Side-chain replacements in a minibinder against YtxJ

How does a small protein hold on to a surface made largely of loops and the ends of helices? The site considered here, on the bacillithiol system redox-active protein YtxJ from the DPANN group, mixes exposed backbone, charges of both signs and scattered hydrophobic side chains. Any polar group that a binder covers gives up water and needs a partner in return.

Target sequence: MFKEIPSLKEVLEESKGYPVLIYKHSATCGKSASAQREVESYMGHFGEDVYRLVVQTERPLSDEIAETLNVKHETPQLIGVSNSRLLFVLNHDGINKADIERIISRENI

Starting binder, 69 residues: HYSLGIAISDRGQELPVTLREKDGRLIVYIHKDGFWYRREARIERQLSEYEMILRLENMRLHVRITASN

In silico complex, binder last:
Amino acid sequence: MFKEIPSLKEVLEESKGYPVLIYKHSATCGKSASAQREVESYMGHFGEDVYRLVVQTERPLSDEIAETLNVKHETPQLIGVSNSRLLFVLNHDGINKADIERIISRENI
Amino acid sequence: HYSLGIAISDRGQELPVTLREKDGRLIVYIHKDGFWYRREARIERQLSEYEMILRLENMRLHVRITASN
């Protein structure tokens, strides 16, 4: 399920154990509804949670994430973090279940 | 919370792993060659407090825990 971000510091600390995902949603971006459905499909298939923020109501946190991780802000945007560092960024139509699975849950080990 | 460990695969590879209990399920995160692999696992055999054999869908891992959160 989607979770509220408690703080960026806490999310980065969690990422030292396993990859953590942050989804930036925009209520005014035309592609946000389909991106959110793709992230929900990923979460449901793997029983996984994703941190979510809405840029319109959480702008300081959105700016902090972009600055701290050195990521160009986009919406919709899905950010993966591991060991307190950027793992990947998917923007716009790049946010789909198949691409997320390719990065995090590759079939062949 | 989670545990850090080193796994040895059936093919003899040493793999850094994280074990996480989520909603009563055991999840193994494997970090190999810059990629993460997330798999549900079960304990096939507990060898000691910090050592176990895990069964994943298509493989078995001999895991030794090195730290816990």
């Amino acid at each position: 399920m989607f979770k509220e971000i408690p703080s960026l510091k806490e999310v980065l600390e969690e990422s030292k154990g396993y990859p953590v995902l942050i989804y930036k949603h925009s209520a005014t971006c035309g592609k946000s509804a389909s991106a959110q459905r793709e992230v929900e499909s990923y979460m449901g298939h793997f029983g996984e949670d994703v941190y979510r923020l809405v840029v319109q109501t959480e702008r300081p946190l959105s700016d902090e994430i972009a600055e701290t991780l050195n990521v160009k802000h986009e919406t919709p945007q899905l950010i993966g973090v591991s060991n307190s560092r950027l793992l990947f960024v998917l923007n716009h139509d790049g946010i789909n279940k198949a691409d997320i699975e390719r990065i995090i849950s590759r079939e062949n080990i | 919370h989670y545990s850090l460990g080193i796994a040895i695969s059936d093919r003899g590879q040493e793999l850094p792993v994280t074990l996480r209990e989520k909603d009563g399920r055991l999840i193994v995160y494997i970090h190999k060659d810059g990629f993460w692999y997330r798999r549900e696992a079960r304990i096939e055999r507990q060898l000691s407090e910090y050592e176990m054999i895990l069964r994943l869908e298509n493989m078995r891992l001999h895991v030794r825990i090195t730290a816990s959160n």

All structures and binding effects described here are inferred by computation, not observed in experiments. The binder meets the target through its β-strands. Each variant is built from the reference, the best design so far, and compared with it. The starting binder is the first reference.

1. The R39Q replacement is predicted to reduce affinity sharply. On the binder's fourth strand, R39 hydrogen-bonds to the backbone of target R106 and E107 and rests against I109. With glutamine, no reliable binding arrangement emerges. Glutamine can donate hydrogen bonds, but it is shorter and uncharged, and probably cannot serve this loop as arginine does. R39 stays.

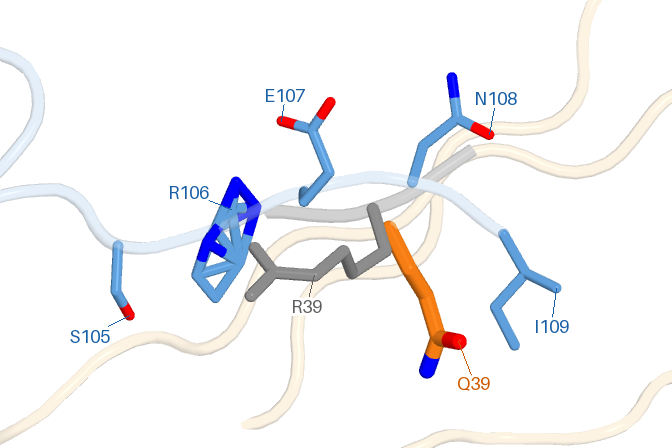
R39Q beside target residues S105 to I109, with the old side chain in gray, the new one in orange and the target's residues in blue. Only one of the repeated predictions is pictured each time, with dashes for its possible hydrogen bonds; the description keeps to bonds found in a majority of the models.

2. In the model, Y2L makes the binder less sticky toward the target. Y2, on the first strand, lies against target G17 and Y18, whereas leucine reaches only Y18. Glycine leaves the backbone uncovered, and a flat ring likely sits on it better than a branched side chain. The reference is unchanged.

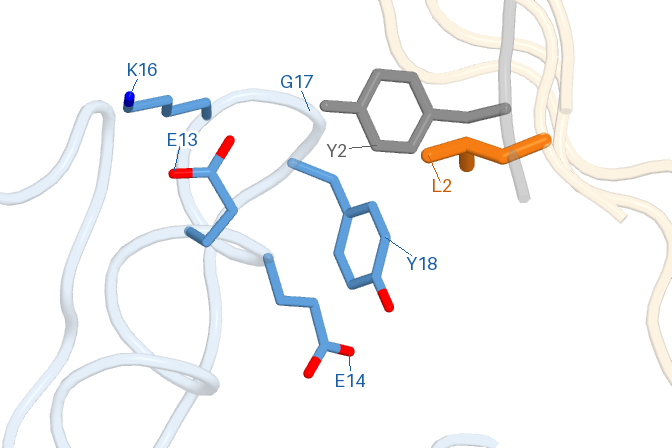
Y2L with target K16, G17 and Y18.

3. With K22R and F35L, the binder is expected to rank far below the reference. K22, on the second strand, forms a salt bridge with target D49 and a hydrogen bond to the G47 backbone, while F35, on the fourth, leans on target R106. The variant has no dependable pose. Both replacements conserve chemical class but alter shape, and either could be responsible. Neither is kept.

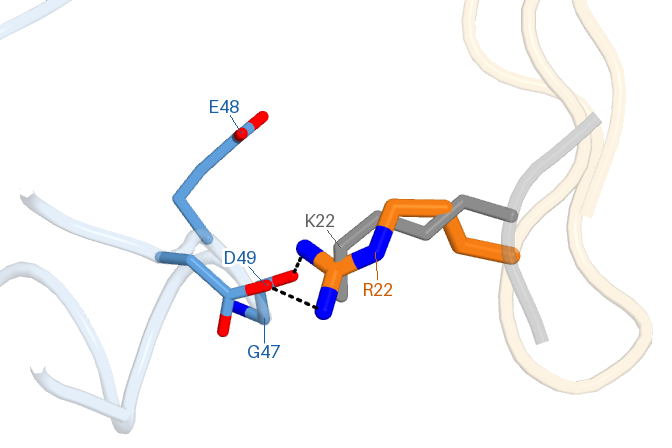
K22R with target G47, E48 and D49.

4. For R20L with W36F, the prediction is much weaker binding. On the second strand, R20 pairs with target E48 and lies along Y18. On the fourth, W36 covers target P19. Leucine removes the charge and phenylalanine shrinks the ring, and the model can no longer place the binder with confidence. Their separate costs are unknown, and both are discarded.

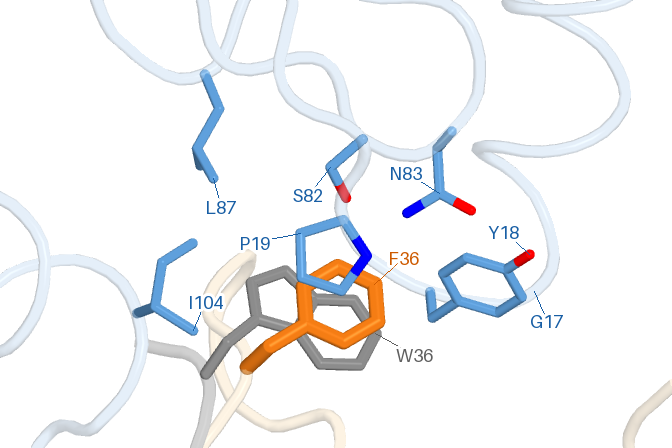
W36F among target residues including Y18, P19, S82 and L87.

5. According to the model, L4K with I43V likely enhances binding. L4, on the first strand, has no lasting contact, but lysine hydrogen-bonds to the backbone of target K16 at the end of a helix, where carbonyls often welcome a positive donor. Position 43, on the fifth strand, makes no steady contact with either side chain. Elsewhere, binder W36 gains a backbone-to-backbone hydrogen bond with target R106, and binder R38 and R39 gain hydrogen bonds to S105. Lysine offers the more visible explanation, though it is not tested alone. Both replacements enter the reference.

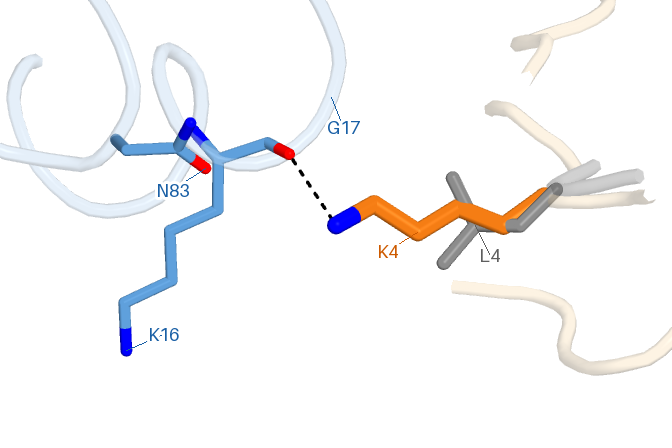
L4K with target K16, G17 and N83.

6. The K22P and R38K replacements are predicted to lower affinity greatly. Binder K22 engages target G47, E48 and D49. R38, on the fourth strand, forms a salt bridge with E48, contacts F46 and hydrogen-bonds to its backbone, and also bonds to S105. No convincing pose remains. Proline removes a charge and suits strands poorly, while lysine lacks arginine's broad array of donors, so either could explain the loss. The reference stands.

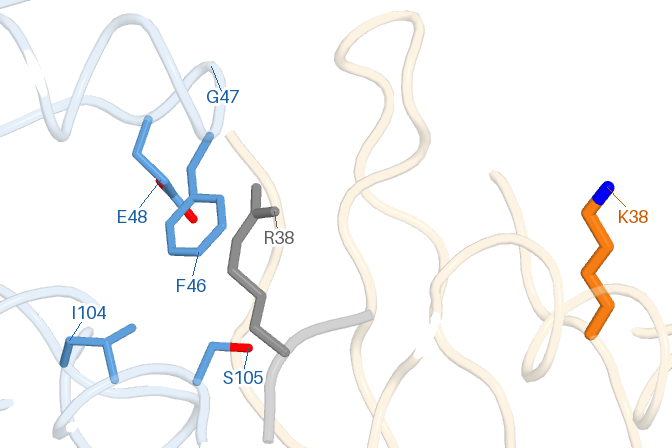
R38K, with the variant laid onto the earlier design's pose, near target F46, E48 and S105.

7. Y2H with M59H leaves the modelled binder far less sticky. In the current reference, Y2 hydrogen-bonds to the backbone of target G17 as well as covering G17 and Y18. M59, on the seventh strand, only grazes target I109. The variant finds no settled position. Histidine's shorter reach at position 2 is a plausible cause, but M59H could also disturb the binder's fold. Both are dropped.

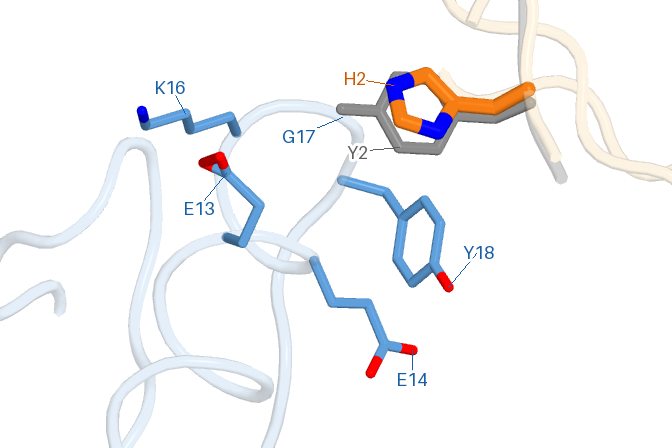
Y2H near target K16, G17 and Y18.

8. With R39N, the binder is expected to rank below the reference. Arginine's hydrogen bonds to target S105, R106 and E107 and its contact with I109 give way to a faint touch on R106 and E107. Binder W36 shifts its backbone pairing from R106 to I103 and S105, and I30 meets I109, but F35 loses R106 and R38 loses S105. Asparagine seems too short to replace arginine. The contacts do not explain why it costs less than glutamine did in an earlier reference. R39 is retained.

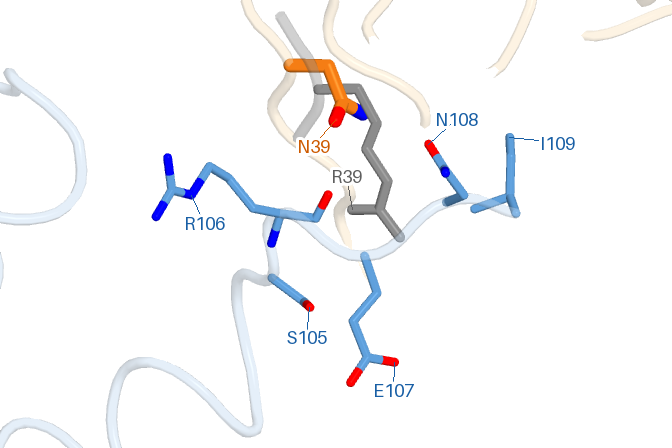
R39N beside the target loop from S105 to I109.

9. For Y2K, the computed outcome is a large loss of binding. Tyrosine's hydrogen bond to target G17 and its packing over G17 and Y18 are not recovered in any trustworthy pose. Lysine has length and a donor but no flat face, which suggests that hydrogen-bonding ability alone is insufficient here. Y2 stays.

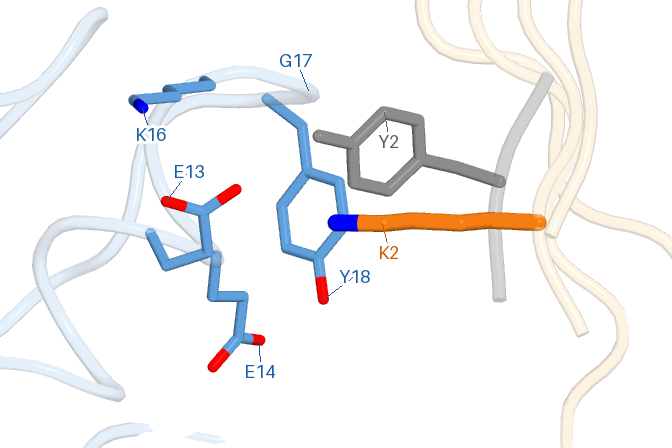
Y2K with target K16, G17 and Y18.

10. The model indicates that F35E likely strengthens binding. Phenylalanine on the fourth strand simply rests against target R106. Glutamate preserves that contact and adds a salt bridge, and neighbouring binder W36 gains contact with target Y18. Matching the arginine's charge appears to be worth more than offering it an aromatic surface. F35E joins the reference.

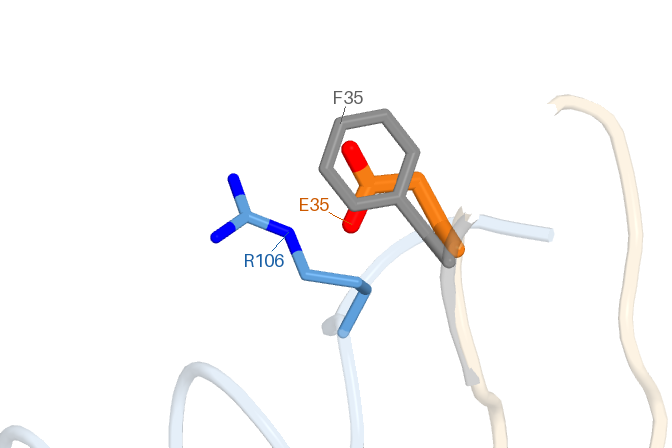
F35E with target R106.

11. The T18L replacement is predicted to reduce affinity severely. T18, on the binder's second strand, sits against target G17 and hydrogen-bonds to its backbone. With leucine, the binder has no reliable placement. A larger side chain without a hydroxyl probably crowds this close approach and leaves the backbone unpartnered. T18 is kept.

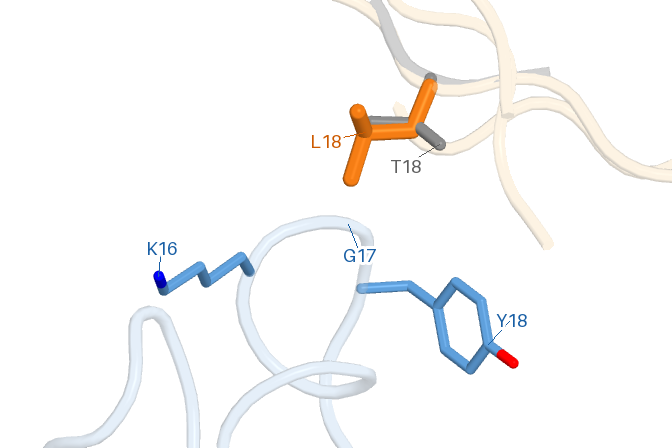
T18L, with the variant laid onto the earlier design's pose, near target K16, G17 and Y18.

12. In the model, R20Y makes the binder much less sticky. Binder R20 both packs against and hydrogen-bonds to target Y18, while forming a salt bridge with E48. Tyrosine could in principle stack and donate a hydrogen bond, yet no credible pose results. Like the leucine in variant 4, it lacks a positive charge, which points to the E48 pairing as important. The reference is unchanged.

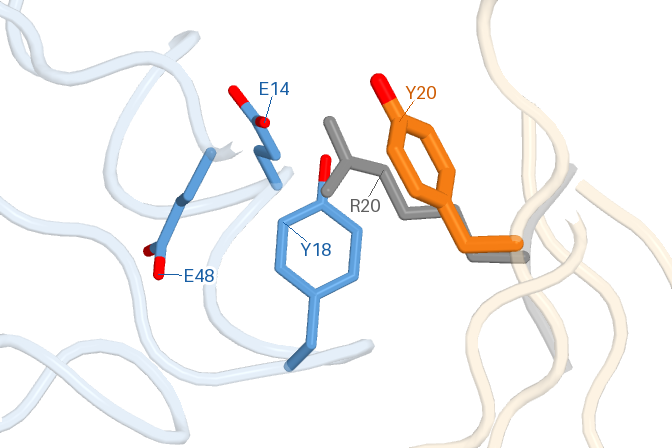
R20Y with target E14, Y18 and E48.

13. With Y2D, the binder is expected to fall far below the reference, and the model settles on no pose. Aspartate is too small to cover target G17 and Y18 as tyrosine does. It also brings negative charge toward backbone carbonyls and the nearby target E13 and E14, which may add repulsion. Y2 remains.

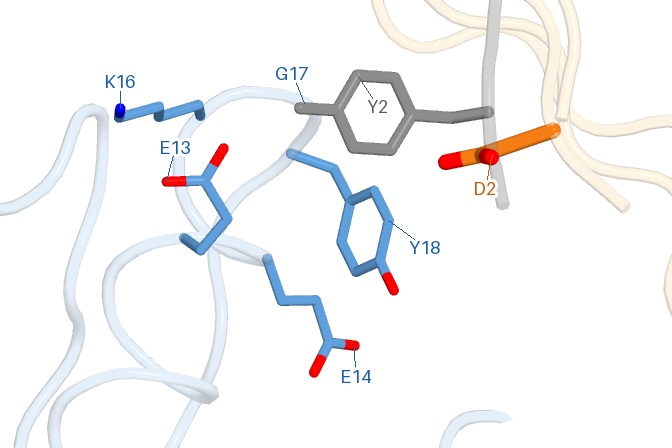
Y2D near target E13, E14, G17 and Y18.

14. For Y37A with R39V, the prediction is far weaker binding. Y37, on the fourth strand, lies across target R106, N108 and I109 and hydrogen-bonds to the N108 backbone, while R39 bonds to the same loop. Alanine merely brushes I104 and R106, and valine brushes R106 and I109. The binder shifts: its R25 finds target G44, H45 and G47, but Y2 and K4 lose their hold on G17 and K16. Shortening both side chains apparently unseats even distant contacts. Neither replacement is kept.

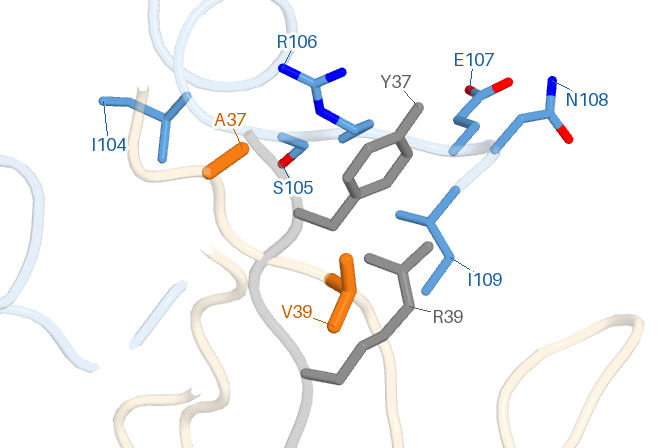
Y37A and R39V with target residues I104 to I109.

15. According to the model, K22R with Y37R likely weakens binding greatly. The reference uses K22 at target G47, E48 and D49, and Y37 along the R106 to I109 loop. The variant cannot be placed with confidence. Arginine at 37 trades a ring for a positive charge beside target R106, a plausible source of repulsion. However, K22R also appears in variant 3 and may contribute to both losses. The reference stands.

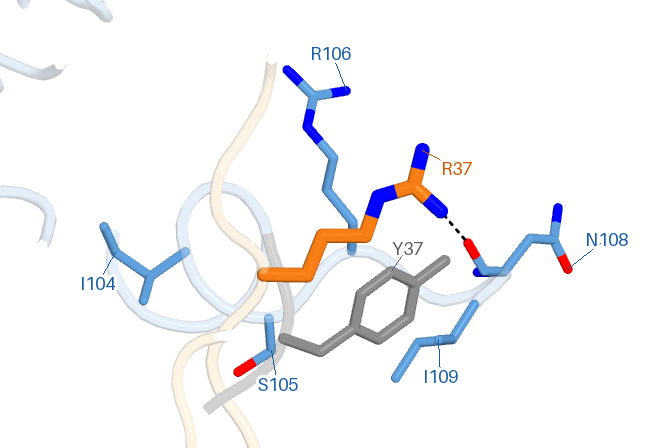
Y37R near target R106, N108 and I109.

16. The K22S and R39P replacements are predicted to cut affinity steeply. Serine loses lysine's salt bridge with target D49 and only skims F46 and G47. Proline still contacts target I109 but has none of arginine's hydrogen bonds. In the shifted pose, binder R20 bonds to the G47 backbone, R25 bonds to the H45 backbone and K32 meets I109, while Y2 and K4 release G17 and K16. The new contacts evidently do not compensate, and both replacements are discarded.

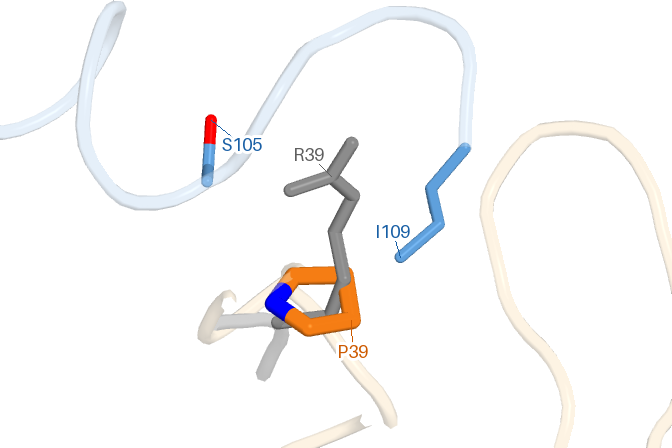
R39P, with the old binder laid onto the new pose, beside target S105 and I109.

17. Y2L with Y29L leaves the modelled binder far less sticky, with no dependable pose. Both tyrosines contact target Y18. Y2 also hydrogen-bonds to G17, and Y29, on the third strand, to E48. Leucines supply neither rings nor hydroxyls. The loss exceeds that of Y2L alone, hinting that Y29 matters too, although the reference has changed since then. Both tyrosines stay.

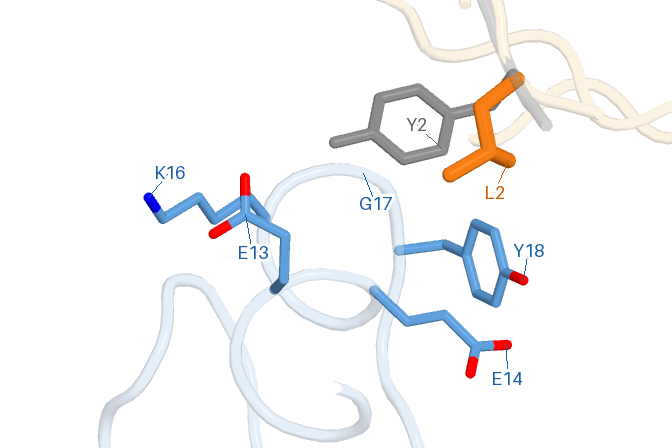
Y2L, with the variant laid onto the earlier design's pose, near target G17 and Y18.

18. With P16N and H31R, the binder is expected to rank above the reference. Neither position 16, on the second strand, nor position 31, on the third, contacts the target steadily before or after, and binder W36 loses its contact with target Y18. The contacts therefore do not explain the gain. Removing a proline from a strand might steady the sheet, but this is conjecture. Both replacements are carried forward.

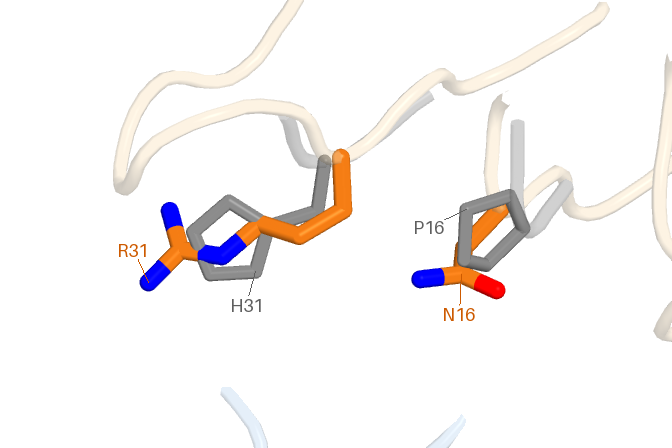
H31R and P16N, with no target residue close enough to be drawn.

19. For I30H with R38E, the computed outcome is a large loss of binding. I30, on the third strand, makes only slight contact with target I109, whereas R38 engages F46, E48 and S105. The variant yields no reliable pose. Glutamate at 38 would face the like charge of target E48, making it the likelier cause, though I30H may contribute. Neither is kept.

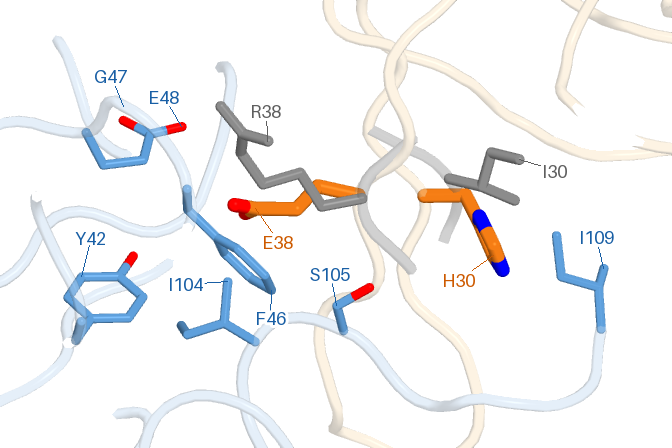
R38E and I30H, with the variant laid onto the earlier design's pose, near target F46, E48, S105 and I109.

The best design overall is variant 18, which carries L4K, P16N, H31R, F35E and I43V. It is predicted to bind far better than the starting binder, and its interface is modelled with confidence.

Final binder: HYSKGIAISDRGQELNVTLREKDGRLIVYIRKDGEWYRREARVERQLSEYEMILRLENMRLHVRITASN

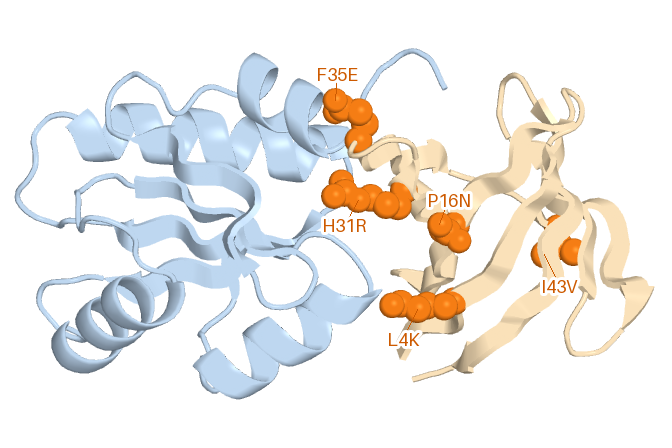
The whole final complex, with the target in pale blue, the binder in pale orange and the side chains that differ from the start as orange spheres.

For this target, the predictions favor a binder that gives exposed backbone its hydrogen-bond partners and matches each local charge. Around target K16 to Y18, they favor tyrosine at binder position 2, a small hydroxyl-bearing threonine at 18 and probably lysine at 4. Facing acidic E48 and D49, they favor long positive side chains, R20, K22 and R38, supported by Y29.

Along the target's S105 to I109 loop, the preferred set is glutamate at 35 to pair with R106, tyrosine at 37 and arginine at 39. Binder W36 pairs with the R106 backbone and covers target P19, S82 and L87, while Q13 and L15 add contacts at I109. The evidence is most direct for positions 2, 18, 20, 35 and 39, each changed alone. Positions 4, 22, 29, 36, 37 and 38 are changed only in pairs.

The predictions argue against shortening the side chains that reach target backbone, replacing their donors with hydrocarbon, or removing positive charge opposite E48 and D49. Even swaps between lysine and arginine should not be assumed harmless at this interface.